# Shaping a nanobody against a DUF559 domain-containing protein

A single phenylalanine is the only aromatic residue at the site considered here, where a strand, helices and a loop meet. The target is a DUF559 domain-containing protein from Sphingomonadales, and the binder is a nanobody of 123 residues.

Target sequence: MARRLRRDMTDAERRMWTLLRENFPEARFRRQVPLLQYIADFASHRVRLVIEVDGSQHDVQVDAARTAAIEGQGYRVIRFTNYDVLTAEEGVFMVIDSAIRDAHPHPTLLHQGGGH

Starting nanobody: EVQLVESGGGLVKPGGSLRLSCAASGFTLRLYAMAWFRQAPGKEREFVSAIRFGGETYYADSVKGRFTISRDNAKNSLYLQMNSLRAEDTAVYYCARGQPFLSVEKPEYYHYWGQGTLVTVSS

Here is the predicted structure of the unmutated complex.
Amino acid sequence: MARRLRRDMTDAERRMWTLLRENFPEARFRRQVPLLQYIADFASHRVRLVIEVDGSQHDVQVDAARTAAIEGQGYRVIRFTNYDVLTAEEGVFMVIDSAIRDAHPHPTLLHQGGGH
Amino acid sequence: EVQLVESGGGLVKPGGSLRLSCAASGFTLRLYAMAWFRQAPGKEREFVSAIRFGGETYYADSVKGRFTISRDNAKNSLYLQMNSLRAEDTAVYYCARGQPFLSVEKPEYYHYWGQGTLVTVSS
């Protein structure tokens, strides 16, 4: 909720958004996506992937419950800290790329579209 | 559903070796941080070893040089090779999954856990 009320993204959120738009346009990521009672930083409904960019101040119990609830809806949740995004963007890219590839297995094993 | 199943525990004499396995299902193991923790009777769960996305490995000081964490991405499995075992290594060993770049030593940052496998080191 607080992030939705702010006019500006943090530097890390801006970097993540740029990364997602430029490298994964086919996944159609959106920002500030409502899922259950939560608002995800970034989500792709197409590949069922939620990406969170967290400051180091999050309550661990709240994060665990949030993650379990969203994963229970068929999404995968991957979190990065601000530090990860600002200092290790190539590693962040590789995790996201790998997750998207895993979400779309070869269609001969699943219905059209693989990952729905 | 996410599942982690440990195996390979047992009774071993001091100085012996064991290899623990953790079979993962419902997720791609290489995308996450994976760790081993252990808990002796009456003690808190303690960090043993972790491997992050990209293959970086971490060890508790008490096990460095004796234990080796590894993974097999094709089998979607995590391993802990334990050599030169000591009585103080006796514990239930747990496999855990966390987010790719988390601080590896804190159990509260791991959201999924196996049921554990008992390792007993005794004469």

All structures and outcomes here are computed predictions, plausible but never checked by experiment. Numbering is sequential along each chain and follows no antibody scheme. Each round mutates the working design, the best so far, and is compared with it.

## Round 1: R30I+Q99D

Q: The starting nanobody has no reliable placement on the target, so its contacts are unknown. What happens when Arg30 in CDR1 becomes isoleucine and Gln99 in CDR3 becomes aspartate?

A: Predicted affinity falls, and the start remains the working design. The variant is also unplaced, leaving no contacts to explain the result.

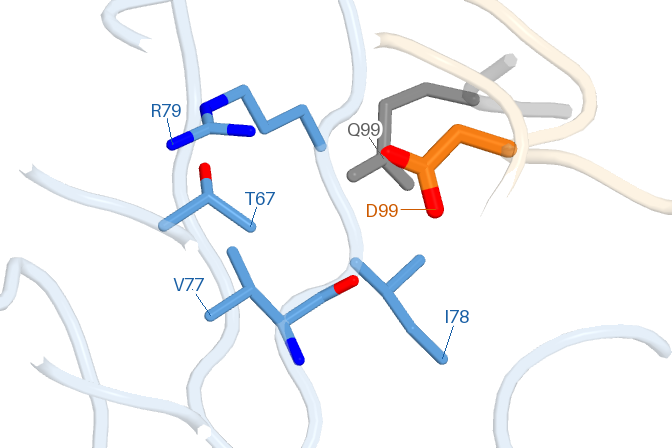
Q99D, with the old side chain in gray, the new in orange, and target Thr67, Val77, Ile78 and Arg79 in blue. Dashes in these pictures mark polar contacts in a single prediction; the text follows the consensus of the predictions, so the two can differ.

## Round 2: Q99M+E108Y

Q: With contacts still unknown, what if two polar CDR3 residues, Gln99 and Glu108, become methionine and tyrosine?

A: The pair lowers predicted affinity and is dropped. No clear binding mode emerges, so added hydrophobic surface alone seems insufficient.

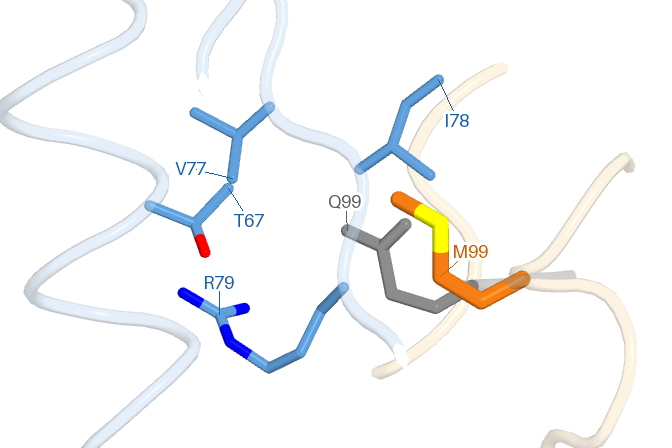
Q99M beside target Thr67, Val77, Ile78 and Arg79.

## Round 3: L102I

Q: Leu102 in CDR3 has no assignable partner either. What does its isomer, isoleucine, do?

A: Predicted affinity rises sharply, and L102I enters the working design. The nanobody now has a defined position, yet Ile102 only grazes target Gln57, too little to explain the gain. Isoleucine branches closer to the backbone and may favor a loop shape that fits the target.

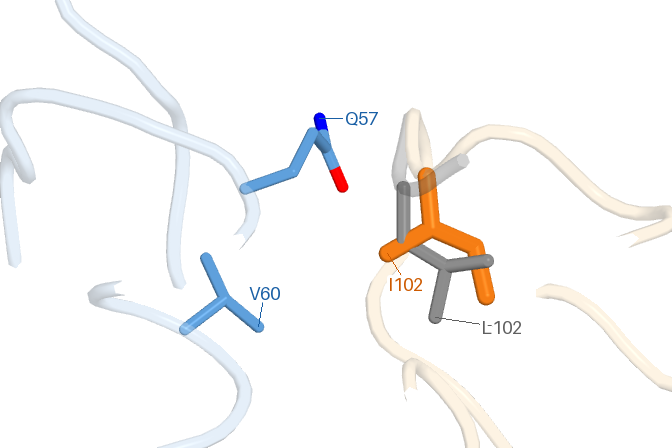
L102I near target Gln57 and Val60.

## Round 4: Y109H

Q: Tyr109 in CDR3 rests on Gln57 in a target loop. How does histidine fare there?

A: Predicted affinity falls, so tyrosine stays. His109 merely brushes target Gln57 and Val60. Binder His111 loses its contact with Val60, while binder Tyr112 gains packing against target Glu71. The smaller ring probably covers this patch less well.

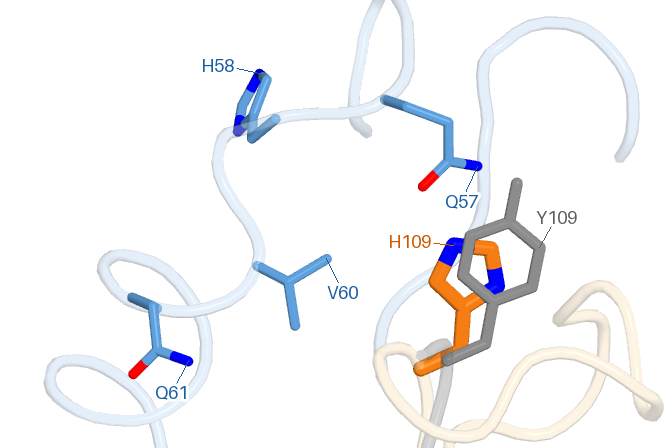
Y109H with target Gln57, His58, Val60 and Gln61.

## Round 5: Y32F

Q: Tyr32 in CDR1 hydrogen-bonds to the backbone of target Val77 and leans on Ile78. What follows from removing its hydroxyl?

A: Predicted affinity falls steeply, and the mutation is discarded. Phe32 still meets Ile78 but cannot make the hydrogen bond. That bond to the target's strand therefore looks like an important anchor.

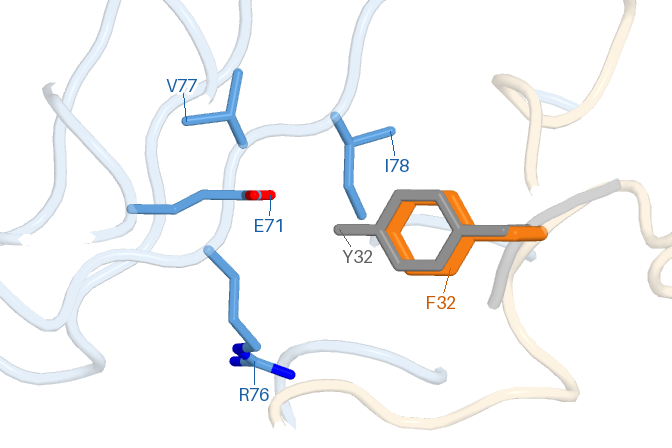
Y32F with target Glu71, Arg76, Val77 and Ile78.

## Round 6: F53E+I102L

Q: Phe53 in CDR2 lies on the target's helical Met94, Val95 and Ser98, while binder Ile102 grazes target Gln57. What if the first becomes glutamate and the second returns to leucine?

A: There is a large fall in predicted affinity, and neither is kept. The nanobody loses its defined position. Leucine undoes round 3, and a charge probably suits the largely nonpolar helix face poorly, though the two effects cannot be separated.

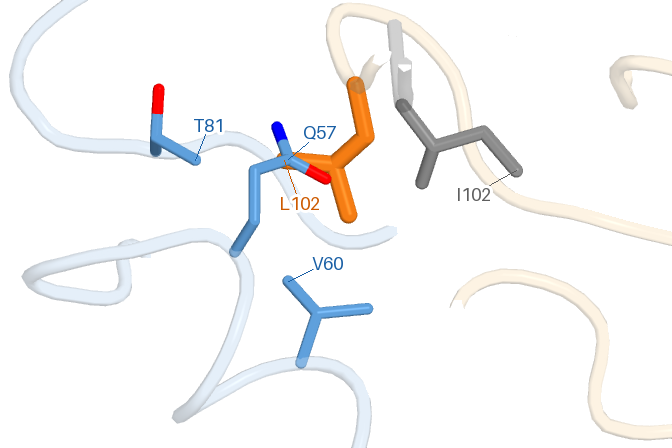
I102L laid onto the earlier pose, near target Gln57, Val60 and Thr81.

## Round 7: S103E+Y112V

Q: In CDR3, Ser103 skims target Gln57, and Tyr112 hydrogen-bonds to target Glu71. What do glutamate and valine bring in their places?

A: Predicted affinity rises, and both mutations are carried forward. Neither new residue holds a lasting target contact, but framework Val2 now settles against Glu71. Removing the bulky ring may allow that approach, although neither mutation can be credited alone.

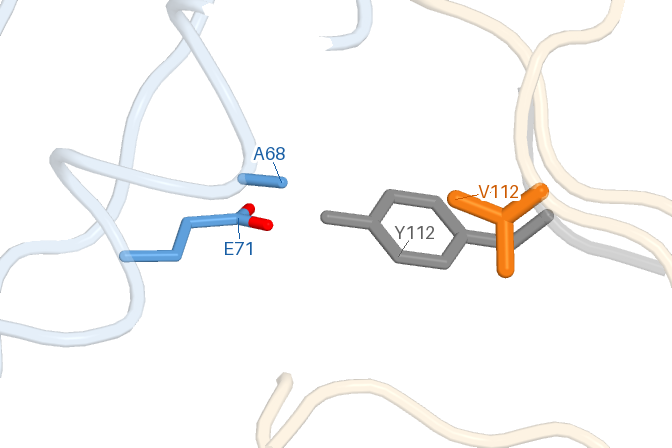
Y112V near target Ala68 and Glu71.

## Round 8: Q99D+Y109Q

Q: Binder Gln99 lies against target Ile78 and Arg79 and hydrogen-bonds to the Arg79 backbone, while binder Tyr109 rests on target Gln57. How do aspartate and glutamine compare?

A: Predicted affinity falls, leaving the working design unchanged. The nanobody sits differently, with Asp99 forming a salt bridge to target Arg101 and Gln109 finding no stable partner. The new charge pair apparently does not repay the contacts given up.

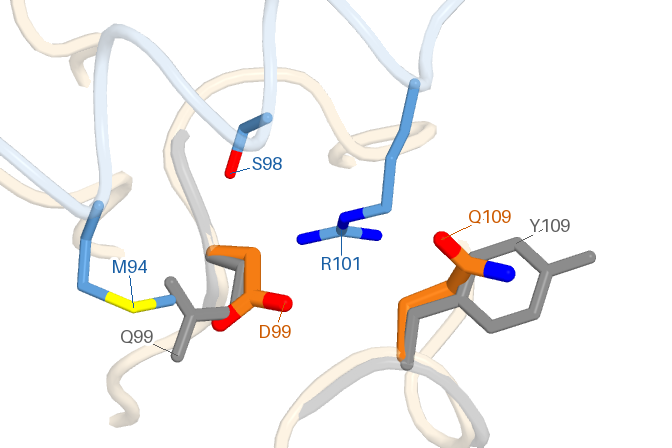
Q99D+Y109Q, with the old binder laid onto the new pose, near target Met94, Ser98 and Arg101.

## Round 9: Y32I

Q: Binder Tyr32 bonds to the backbone of target Val77. What if a branched aliphatic residue, isoleucine, takes over?

A: Predicted affinity falls far, and tyrosine is retained. The variant cannot be placed reliably. Isoleucine, like phenylalanine, has no hydroxyl, which is the likely problem.

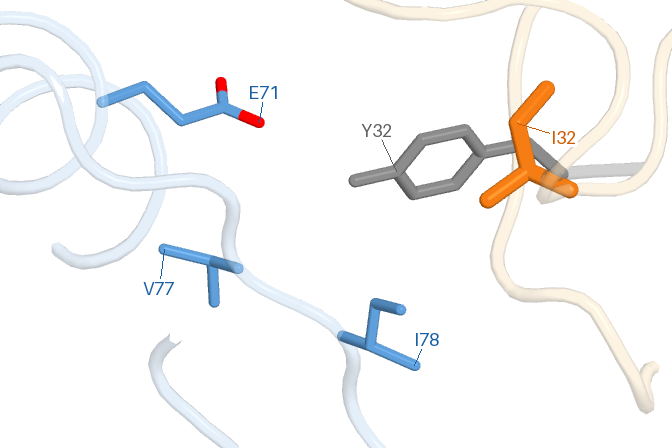
Y32I laid onto the earlier pose, by target Glu71, Val77 and Ile78.

## Round 10: P100H+F101V

Q: In CDR3, Pro100 sits on target Ile78 and Val95, and Phe101 nestles among target Phe80, Asp84, Gly91, Val92 and Val95. What comes of changing them to histidine and valine?

A: The fall in predicted affinity is severe, and both are rejected. No dependable binding mode remains. Valine probably underfills the space between strand and helix, and losing proline may loosen the loop; either could dominate.

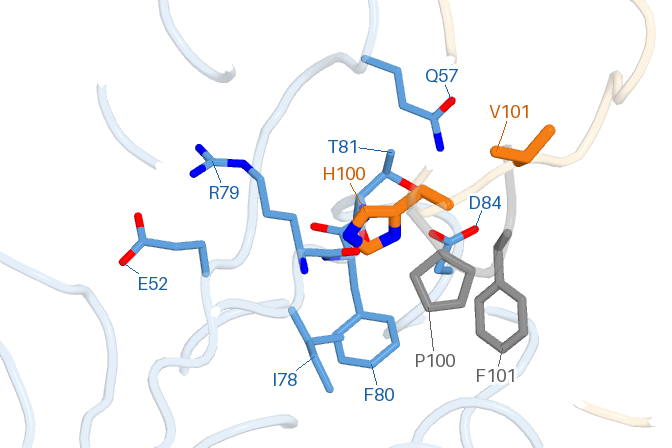
P100H+F101V laid onto the earlier pose, by target Ile78, Arg79, Phe80 and Asp84.

## Round 11: L31R+I102Q

Q: Leu31 in CDR1 contacts target Ser98 and Ala99, and binder Ile102 now rests against target Gln57. Suppose they become arginine and glutamine: what happens?

A: Predicted affinity falls heavily, so the pair is set aside. The nanobody's position becomes uncertain. Arginine may fit badly against those small helix residues, and glutamine lacks the branching near the backbone that may shape CDR3.

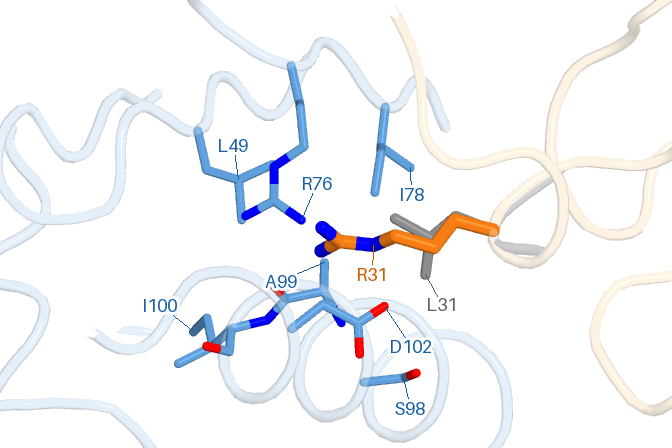
L31R laid onto the earlier pose, by target Arg76, Ile78, Ser98 and Ala99.

## Round 12: Y32S

Q: Binder Tyr32 reaches the target's Val77 backbone through its hydroxyl. How does serine, a small residue with its own hydroxyl, perform?

A: It brings a large fall in predicted affinity and is not kept. The complex has no settled arrangement. Serine is presumably too short, suggesting that the hydroxyl needs the ring to hold it within reach.

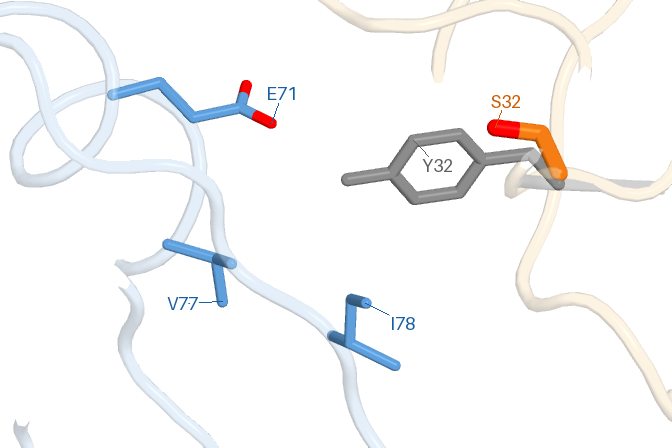
Y32S laid onto the earlier pose, by target Glu71, Val77 and Ile78.

## Round 13: Q99F+E108D

Q: Binder Gln99 touches target Ile78 and Arg79 and bonds to the latter's backbone, while binder Glu108 just reaches target Val60. What do phenylalanine and aspartate do here?

A: Predicted affinity rises, and both join the working design. Phe99 gives up the hydrogen bond but spreads across target Val77, Ile78 and Arg79; Asp108 still only brushes Val60. Broader packing on the strand is a plausible cause, though Q99F is not tested alone.

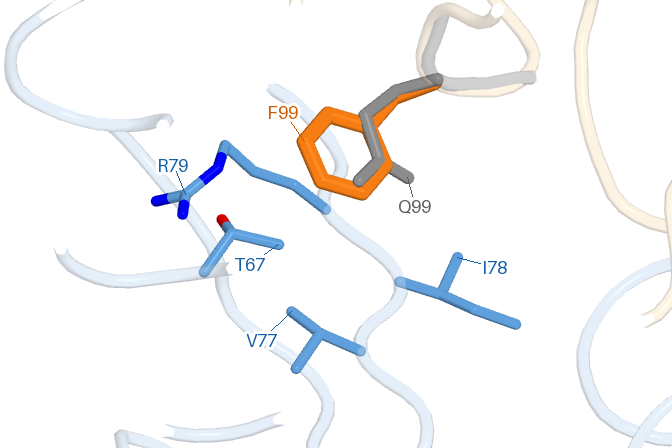
Q99F with target Thr67, Val77, Ile78 and Arg79.

## Round 14: F99Y+H111I

Q: Binder Phe99 covers that strand, and His111 in CDR3 sits on target Ala64. What if they become tyrosine and isoleucine?

A: Predicted affinity falls sharply, and the working design stands. Tyr99 hydrogen-bonds to target Thr67 and keeps Arg79, but leaves Val77 and Ile78. Ile111 meets Ala64 and Thr67, while binder Tyr109 loses target Gln57. The lost packing seems to outweigh the new contacts, and either mutation may be responsible.

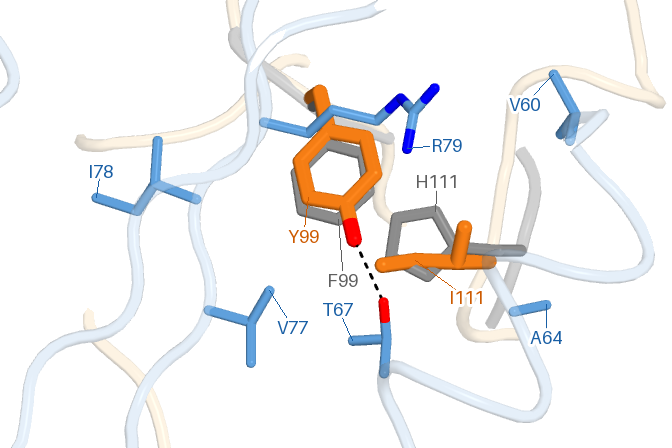
F99Y+H111I with target Ala64, Thr67, Val77, Ile78 and Arg79.

## Round 15: Y32L+F53Q

Q: Binder Tyr32 bonds to target Val77, and binder Phe53 covers target Met94, Val95 and Ser98. How do leucine and glutamine fare instead?

A: Both are dropped after a steep fall in predicted affinity. The variant has no trustworthy placement. Leucine cannot supply the strand hydrogen bond, and glutamine probably packs less well on the helix, though its share is unclear.

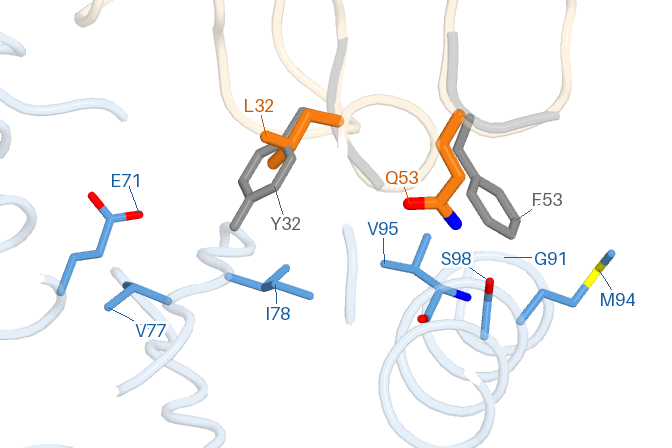
Y32L+F53Q laid onto the earlier pose, by target Val77, Ile78, Met94 and Val95.

## Round 16: Y32V+Y109S

Q: The binder's Tyr32 holds the target's Val77 backbone, and its Tyr109 lies on target Gln57 and Val60. What happens with valine and serine in their places?

A: Predicted affinity falls a long way, and both tyrosines stay. New contacts cannot be assigned. Losing the Tyr32 hydroxyl could suffice to explain this, and serine probably leaves Gln57 uncovered too.

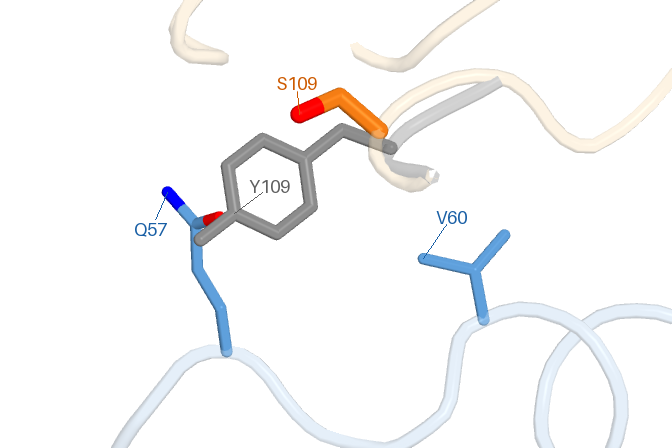
Y109S laid onto the earlier pose, by target Gln57 and Val60.

## Round 17: T28Y+Y109Q

Q: Thr28 in CDR1 lightly touches target Asp102, while binder Tyr109 covers target Gln57 and Val60. What if they become tyrosine and glutamine?

A: Predicted affinity falls greatly, and neither is adopted. The nanobody shifts, and neither new residue keeps a target contact. Binder Arg30 loses its hydrogen bond to target Ser98, and binder His111 leaves target Ala64. Losing the ring at 109 may contribute, as may the bulk added at 28.

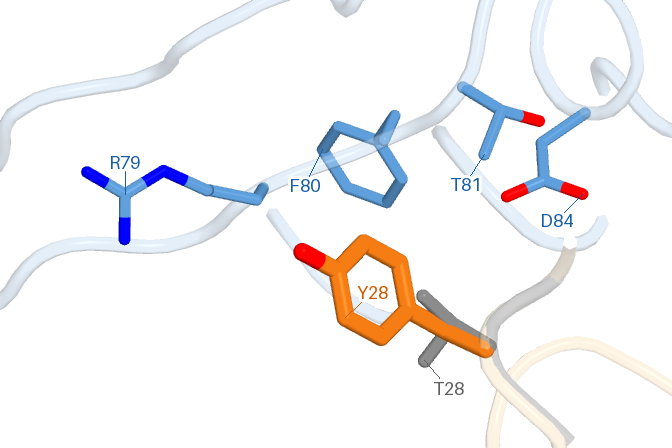
T28Y, with the old binder laid onto the new pose, near target Arg79, Phe80, Thr81 and Asp84.

## Round 18: L31Y+F101W

Q: Binder Leu31 meets target Ser98 and Ala99, and binder Phe101 sits among target Phe80, Val92 and their neighbors. What do the larger tyrosine and tryptophan do?

A: A deep fall in predicted affinity rules the pair out. The nanobody no longer docks in a defined way. One or both spaces may be too tight for the extra bulk.

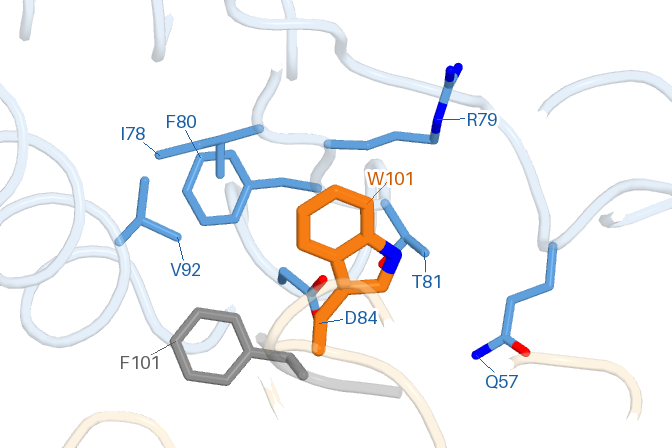
F101W laid onto the earlier pose, by target Ile78, Phe80, Asp84 and Val92.

## Round 19: L31S+F99D

Q: Binder Leu31 rests on target Ser98 and Ala99, and binder Phe99 on target Val77, Ile78 and Arg79. How do serine and aspartate compare?

A: Predicted affinity falls drastically, and the working design is retained. No reliable placement survives. Both mutations remove nonpolar surface, which probably weakens packing on helix and strand.

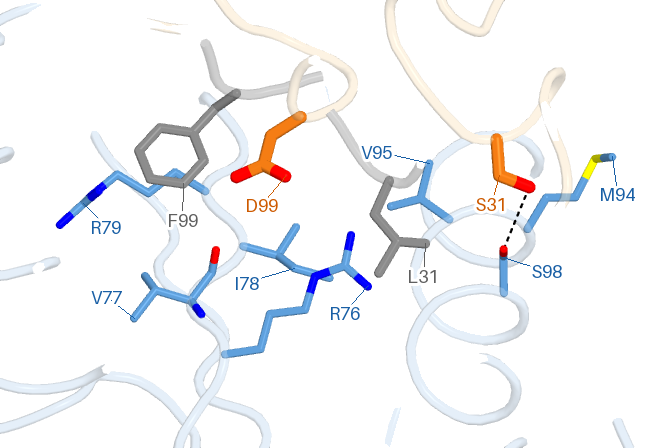
L31S+F99D with target Val77, Ile78, Arg79 and Ser98.

## The resulting design

The best design overall comes from round 13 and carries Q99F+L102I+S103E+E108D+Y112V. Its predicted affinity is far above that of the start, and its interface is modelled with confidence.

Final nanobody: EVQLVESGGGLVKPGGSLRLSCAASGFTLRLYAMAWFRQAPGKEREFVSAIRFGGETYYADSVKGRFTISRDNAKNSLYLQMNSLRAEDTAVYYCARGFPFIEVEKPDYYHVWGQGTLVTVSS

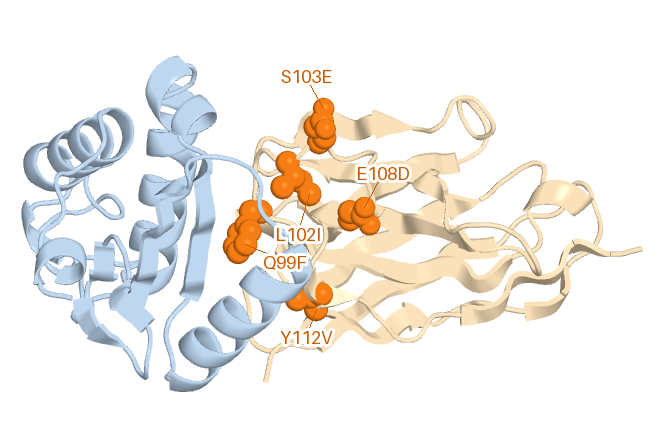
The final complex, with the target in pale blue, the binder in pale orange, and side chains that differ from the start as orange spheres.

## What this target wants from a binder

The predictions favor close nonpolar packing around a hydrogen bond to the target's strand. Binder Tyr32 supplies that bond to the Val77 backbone and appears to need both its hydroxyl and its length. In CDR3, Phe99 covers target Val77 to Arg79, Pro100 spans target Ile78 and Val95, and Phe101 fits beside target Phe80 and Val92. Binder Leu31 and Phe53 cover the target helix from Met94 to Ala99. Support for these five nonpolar residues comes from their contacts and from paired mutations only.

Around this core, the predictions favor isoleucine at binder position 102, perhaps for loop shape, and tyrosine at 109, over target Gln57 and Val60. Binder Arg30 bonds to target Ser98 and pairs with Asp102, and binder Arg97 pairs with target Glu71. Binder Val2 also touches Glu71, and His111 rests on target Ala64.

The predictions disfavor every tested replacement of Tyr32 or Tyr109, along with variants that put charged, polar or oversized side chains into the nonpolar core. A new salt bridge or hydrogen bond does not raise predicted affinity in the variants that give up packing on the strand.